Substitutions in a minibinder against a HEAT repeat protein

The target is a HEAT repeat domain-containing protein from Phoenicibacter congonensis.

Target sequence: MPRTRKVPERVDIEPLVENAMKDDAVLAGYVEQIVDSSRHKRQVASTVVYEVACLDLDKVECHAKEILDGLNRPEGQTRCEVLKTLTLFVDKHAKEAMKSIEAAETALFDENSGPLRLSAYEYLCKLGATSEARSREIWPLIDEATQCFHGDVEFNDMLIALLAFSDGKIDPEVAKELAELMKFDSENATGNLKAKSTEIIANCKKKTKKKSEK

Starting binder sequence: DDDDDDDERRRQRRRAPRRRALRRIDIAALSLIRRAYERSGGRNGELFYRLYIAIQEIHRVLRAALN

Predicted starting complex, target first:
Amino acid sequence: MPRTRKVPERVDIEPLVENAMKDDAVLAGYVEQIVDSSRHKRQVASTVVYEVACLDLDKVECHAKEILDGLNRPEGQTRCEVLKTLTLFVDKHAKEAMKSIEAAETALFDENSGPLRLSAYEYLCKLGATSEARSREIWPLIDEATQCFHGDVEFNDMLIALLAFSDGKIDPEVAKELAELMKFDSENATGNLKAKSTEIIANCKKKTKKKSEK
Amino acid sequence: DDDDDDDERRRQRRRAPRRRALRRIDIAALSLIRRAYERSGGRNGELFYRLYIAIQEIHRVLRAALN
Repeated sequence: MPRTRKVPERVDIEPLVENAMKDDAVLAGYVEQIVDSSRHKRQVASTVVYEVACLDLDKVECHAKEILDGLNRPEGQTRCEVLKTLTLFVDKHAKEAMKSIEAAETALFDENSGPLRLSAYEYLCKLGATSEARSREIWPLIDEATQCFHGDVEFNDMLIALLAFSDGKIDPEVAKELAELMKFDSENATGNLKAKSTEIIANCKKKTKKKSEK
Repeated sequence: DDDDDDDERRRQRRRAPRRRALRRIDIAALSLIRRAYERSGGRNGELFYRLYIAIQEIHRVLRAALN
């Protein structure tokens, strides 16, 4: 289905990414621009940083603290790119990332942008899956968002993140609640929703069975 | 740029309590349907699922209208 929307001229991202890959100072400059007062500069910078992270995560991960700060202020597009970038390495910075939960919650329930909500959902799912304690703290947000956005265009992508969460280091009680939440879809839905909800339940049962066995 | 972004963030914050309340009402309605299905012993799943989807569509439309 072709788009009808005018495509902006985004011609120069590739050369910017190439330069940032070659020069640590250039990359550090883009990281700094994530919180620039200019919306355009923020959007370019956050896109470049995300693309560099996809090509060579180690180059970006060393800027984790500064990138985390990017969640607190910028507009939705910049926050979306920041959340996608953080998701690539948040498991290695989970303790510090827990300070970002309030900012991530704001993005998770953004009124206007499904992509921003999805990026926050993916981030929180990955962060919450890093330990039982973090899963307990984050689960109420995941639970609420899963129910609220069940019919959204992005829901299939949310299910991918939720499936990974169910396979992570989550608390047995969180797993029990997640399985209970998925049961209705697993029994009554069709297609991908049925398949994924069933798989999520299977993962959750492994978590509760292991707890019971000690 | 920053002034417009800050204004939008402030407007969303003012609406946040109402939006949270609507989300909780939505979740309560969906939970009622799931519980009714369970009390029926898993019977009439097609009917309960149609109601579940209809309520979600109503909530989606209301969310869009409030923006």

All structures and binding outcomes here are computed predictions, not measurements.

True or false: R23F, in the binder's first helix, strengthens binding to the target.

Prediction: False; binding gets much weaker. The binder's Arg23 lies against the target's Phe109 and Cys148 and forms a salt bridge with Glu144. Phenylalanine keeps the nonpolar contacts and adds Phe149, but cannot pair with an acid. The binder's Arg20 takes over the bridge, apparently without making up the loss, while its Asp2 loses a distant bridge to the target's Arg42. The starting binder remains the parent sequence, against which the next mutant is compared.

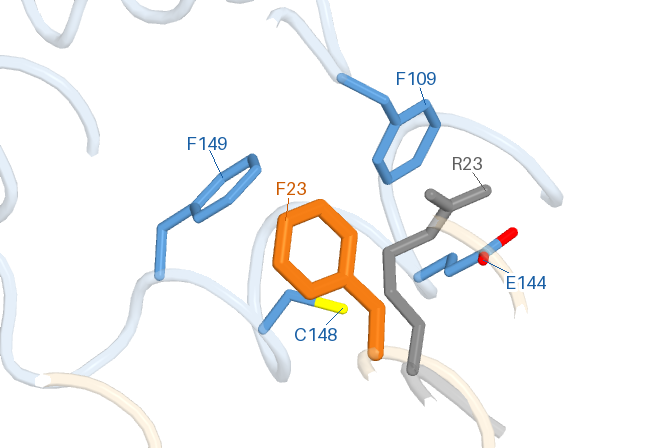
R23F near the target's Phe109, Glu144, Cys148 and Phe149, with the old side chain in gray, the new one in orange and target residues in blue. The close-ups each come from a single predicted structure, whose polar contacts are dashed; the text follows the consensus of the predictions, so the two can differ.

Does Q56N, in the second helix, make this a weaker binder of the target?

Prediction: No, a stronger one. Both amides touch the target's His150 and hydrogen-bond to it. With the shorter asparagine, the binder's Leu30 also meets the target's Gln147, and its His59 meets Cys148, suggesting that the helices settle closer. Q56N joins the parent sequence.

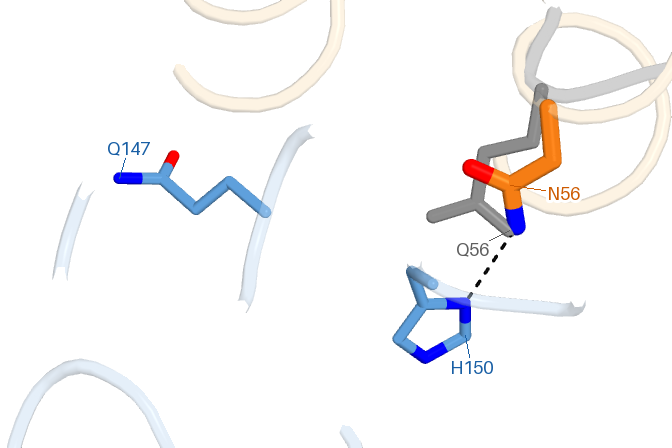
Q56N with the target's Gln147 and His150.

True or false: compared with the parent sequence, D1N together with I27Y changes binding very little.

Prediction: False; binding deteriorates sharply. At the binder's N-terminus, Asp1 hydrogen-bonds to the backbone of the target's Arg39, whereas asparagine makes no lasting contact. In the first helix, Ile27 rests on the target's Glu144, Gln147 and Cys148; tyrosine gives up Cys148 and hydrogen-bonds to Asp143. Either the lost charge or the added bulk could be responsible. Neither substitution is kept.

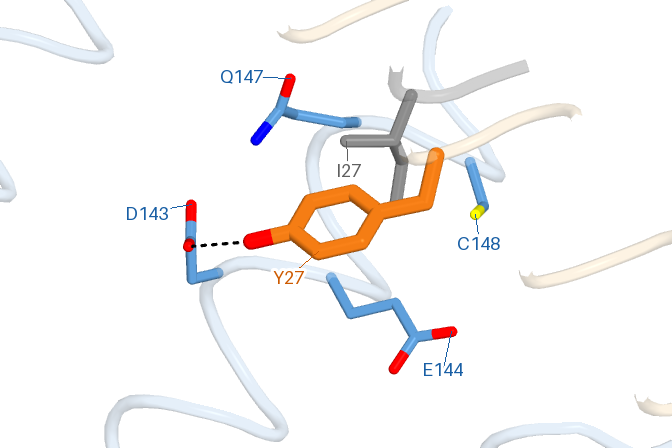
I27Y with the target's Asp143, Glu144, Gln147 and Cys148.

After D5K in the first helix and I53R in the second, does the binder hold the target more or less avidly?

Prediction: Far less avidly, it seems. The binder's Asp5 forms salt bridges with the target's Arg39 and Arg42. Lysine breaks them and sets a positive charge beside Arg39, while the binder's Asp1 loses its hold there. Position 53 only grazes the target's His150 with either side chain. Charge reversal is the likelier cause, though it is not tested alone. Both substitutions are dropped.

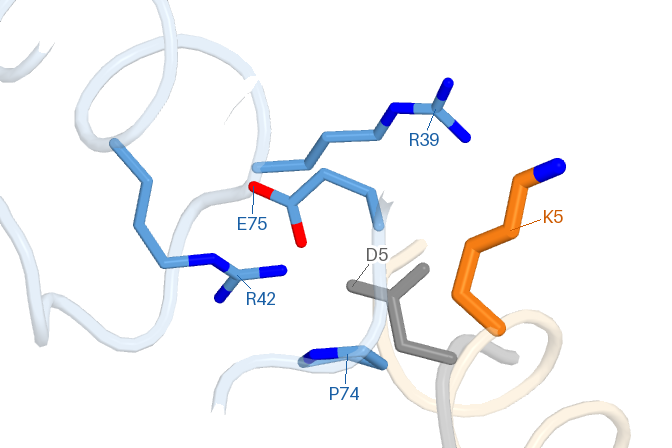
D5K with the target's Arg39, Arg42, Pro74 and Glu75.

Does V61G, in the second helix, weaken or strengthen the binder's association with the target?

Prediction: It does neither. Neither valine nor glycine makes sustained contact with the target, which probably explains the tolerance, even though glycine tends to destabilize helices. The parent sequence keeps Val61.

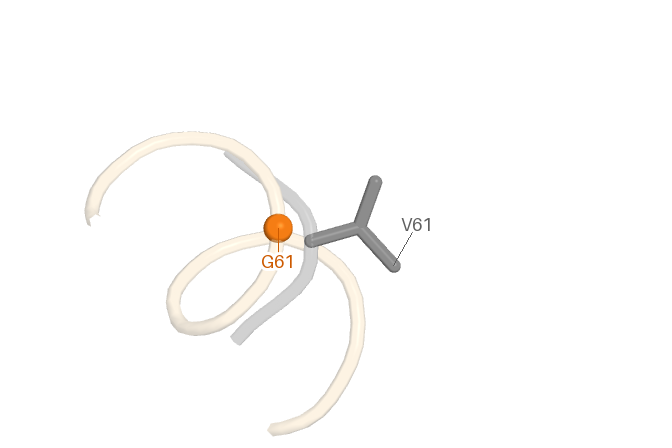
V61G, with no target residue near enough to be drawn.

Are R34Y in the first helix and N56Y in the second likely to make the binder stickier toward the target?

Prediction: No, likely far less sticky. In the parent sequence, Arg34 hydrogen-bonds to the target's Gln147 and leans on Phe184, while Asn56 bonds to His150. The mutant cannot be placed reliably on the target, so its contacts are unknown. The rigid rings may crowd these sites, but their effects cannot be separated. Both are discarded.

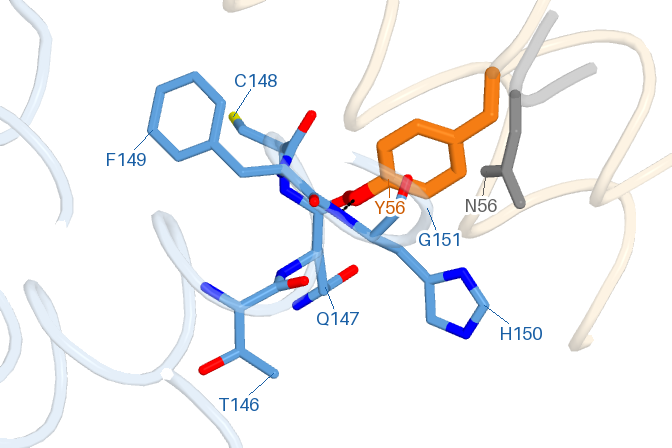
N56Y with the target's stretch from Thr146 to Gly151.

True or false: R23K, in the first helix, strengthens binding to the target.

Prediction: False; binding gets much weaker, and no dependable bound arrangement emerges. Lysine preserves the charge with which the binder's Arg23 pairs with the target's Glu144, but lacks the flat guanidinium group. Since phenylalanine also fares poorly, the site beside the target's Phe109 and Cys148 seems to need arginine's shape and charge together. Arg23 stays.

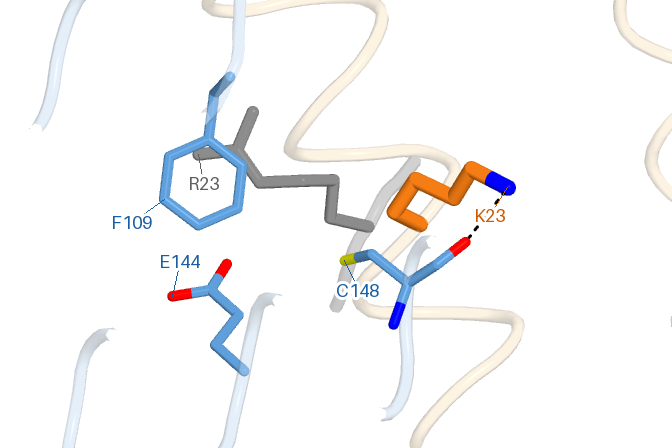
R23K with the target's Phe109, Glu144 and Cys148.

Do D2S in the first helix and R60H in the second make this a weaker binder?

Prediction: Yes, much weaker. The binder's Asp2 forms salt bridges with the target's Arg42 and Arg73, whereas serine merely brushes Ser37. The binder's Arg60 hydrogen-bonds to the backbone of the target's Gly151, and histidine bonds to Asp152 instead. Losing the salt bridges plausibly hurts, but R60H may contribute too. The parent sequence is unchanged.

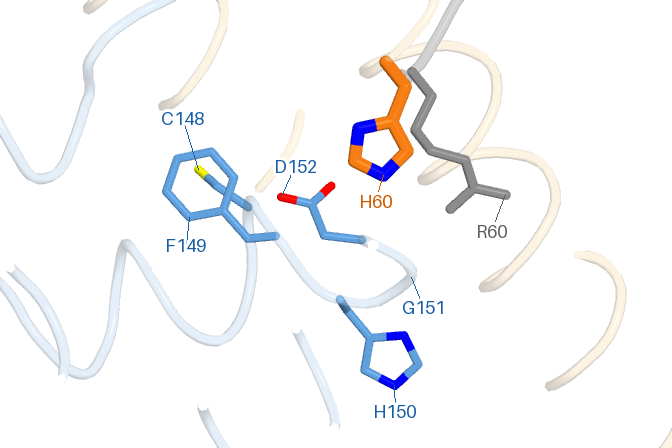
R60H with the target's stretch from Cys148 to Asp152.

True or false: D26T together with I27V, both in the first helix, changes binding very little.

Prediction: False; binding improves. The binder's Asp26 only skims the target's Gln147 and Cys148, and threonine makes no persistent contact. Valine retains just Gln147 from the patch that Ile27 covers. Elsewhere, the binder's Ile33 reaches the target's Phe184, and its Asn67 bonds to Asn112. Smaller size at 27 or removal of an acid near the target's Glu144 might help, but the contacts do not settle the cause. Both substitutions enter the parent sequence.

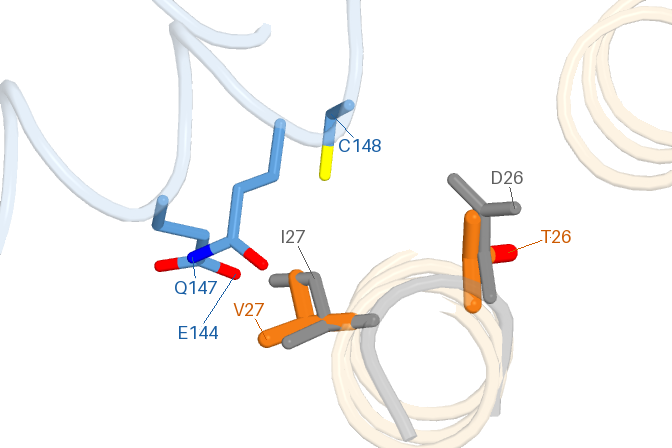
I27V and D26T with the target's Glu144, Gln147 and Cys148.

After Y49N, in the second helix, does the binder hold the target more or less avidly?

Prediction: Apparently neither; binding looks unchanged. The binder's Tyr49 spans the target's Phe184, Asp185, Asn188 and Ala189, hydrogen-bonding to Asp185. Asparagine still touches Phe184 and Asn188 and bonds to the latter's backbone, which may offset the missing ring. Tyr49 is retained.

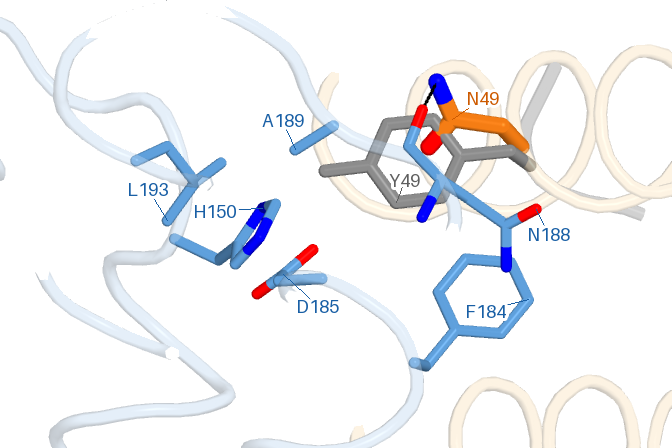
Y49N with nearby target residues, including Phe184, Asp185, Asn188 and Ala189.

Does R34A, in the first helix, weaken or strengthen the association?

Prediction: It weakens it greatly. Alanine cannot make the hydrogen bond from the binder's Arg34 to the target's Gln147, and scarcely reaches Phe184. This lone substitution suggests that arginine's length and polar tip both serve the interface. Arg34 remains.

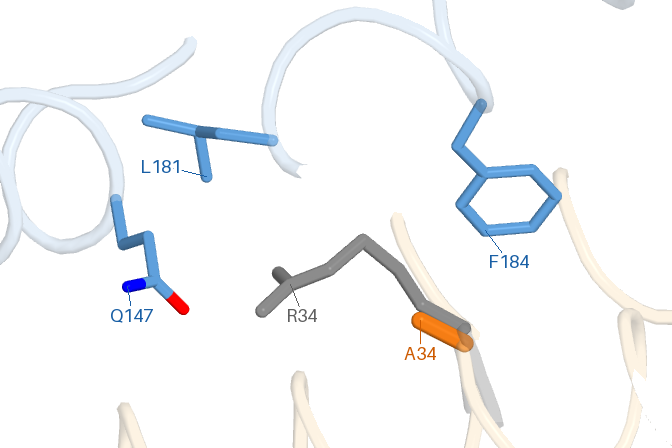
R34A with the target's Gln147, Leu181 and Phe184.

Is N67R, at the binder's C-terminus, likely to make it stickier toward the target?

Prediction: No, likely unchanged. The binder's Asn67 hydrogen-bonds to the target's Asn112, while arginine rests against Glu111 without forming a salt bridge. This looks like an even trade at a flexible chain end, and the substitution is not adopted.

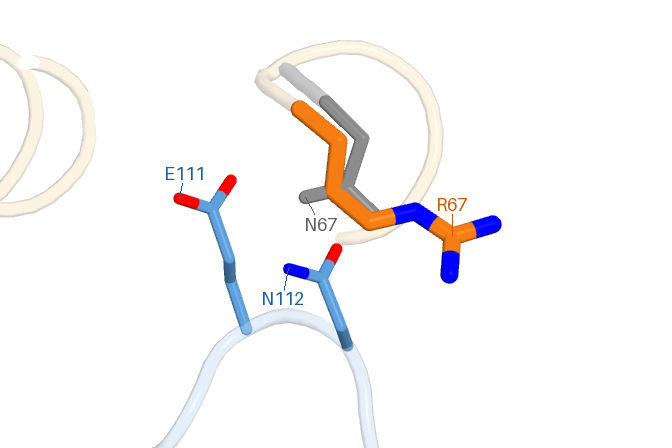
N67R with the target's Glu111 and Asn112.

True or false: R34E in the first helix with R63F in the second strengthens binding.

Prediction: False; binding gets much weaker. Glutamate at 34 still touches the target's Phe184 but, like alanine, lacks the bond to Gln147. Phenylalanine at 63 keeps contact with the target's Phe149, adds Asp110 and Glu111, and removes a like-charge pairing with Arg117. However, the binder's Arg63 and Arg60 salt bridges to the target's Asp152 both disappear. Either substitution could account for the decline, and neither is kept.

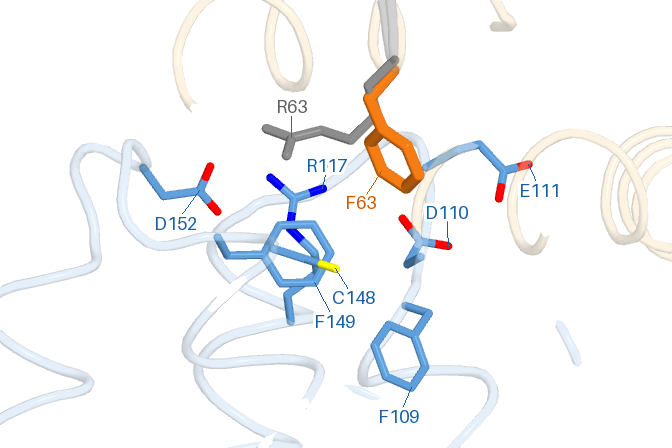
R63F with nearby target residues, including Asp110, Glu111, Arg117, Phe149 and Asp152.

Does Y52W, in the second helix, make this a weaker binder?

Prediction: Yes, weaker. Both rings contact the target's His150 and Phe184. With tryptophan, though, the binder's Asn56 loses its hydrogen bond to His150 and its Tyr37 no longer rests on Asn188, so the larger ring probably disturbs its neighbors. Tyr52 stays.

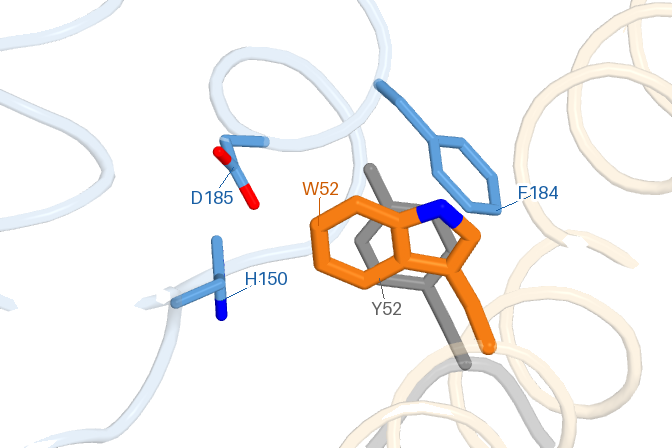
Y52W with the target's His150, Phe184 and Asp185.

True or false: I33K, in the first helix, changes binding very little.

Prediction: False; binding deteriorates severely, and the mutant has no trustworthy placement on the target. In the parent sequence, Ile33 sits against the target's Phe184. Lysine would bring a charge into this nonpolar contact and might also upset the packing of the binder's helices. It is not carried forward.

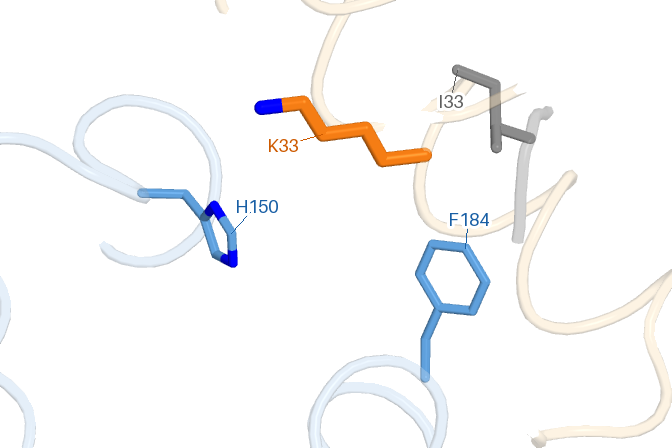
I33K, overlaid on the parent's pose, with the target's His150 and Phe184.

The best design overall carries D26T, I27V and Q56N, and is predicted to bind better than the starting binder.

Final binder sequence: DDDDDDDERRRQRRRAPRRRALRRITVAALSLIRRAYERSGGRNGELFYRLYIAINEIHRVLRAALN

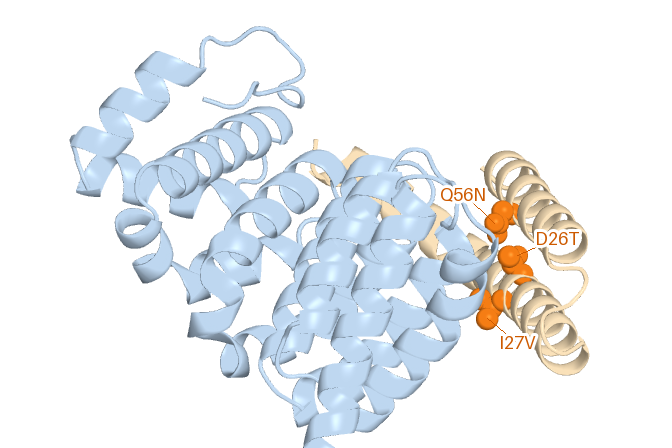
The final complex, with the target in pale blue, the binder in pale orange and side chains that differ from the start as orange spheres.

The predictions favor arginine at binder position 23, facing the target's Phe109 and Glu144, and at 34, spanning Gln147 and Phe184. The target's Phe184 appears to want nonpolar or aromatic partners, supplied by the binder's Ile33, Tyr37, Phe48 and Tyr52. Compact side chains are favored at binder position 56, where asparagine bonds to the target's His150, and at 26 and 27, where threonine and valine help as a pair.

Less certainly, because the evidence comes from paired substitutions, the predictions favor acids at binder positions 1, 2 and 5 against the target's Arg39, Arg42 and Arg73, and arginines at 60 and 63 near its Asp152. Binder positions 49, 61 and 67 tolerate the replacements tried. The changes to avoid are replacing Arg23 or Arg34, putting lysine at 33, enlarging the ring at 52 and, probably, stripping the N-terminal acids or placing bulky aromatics at 27 or 56.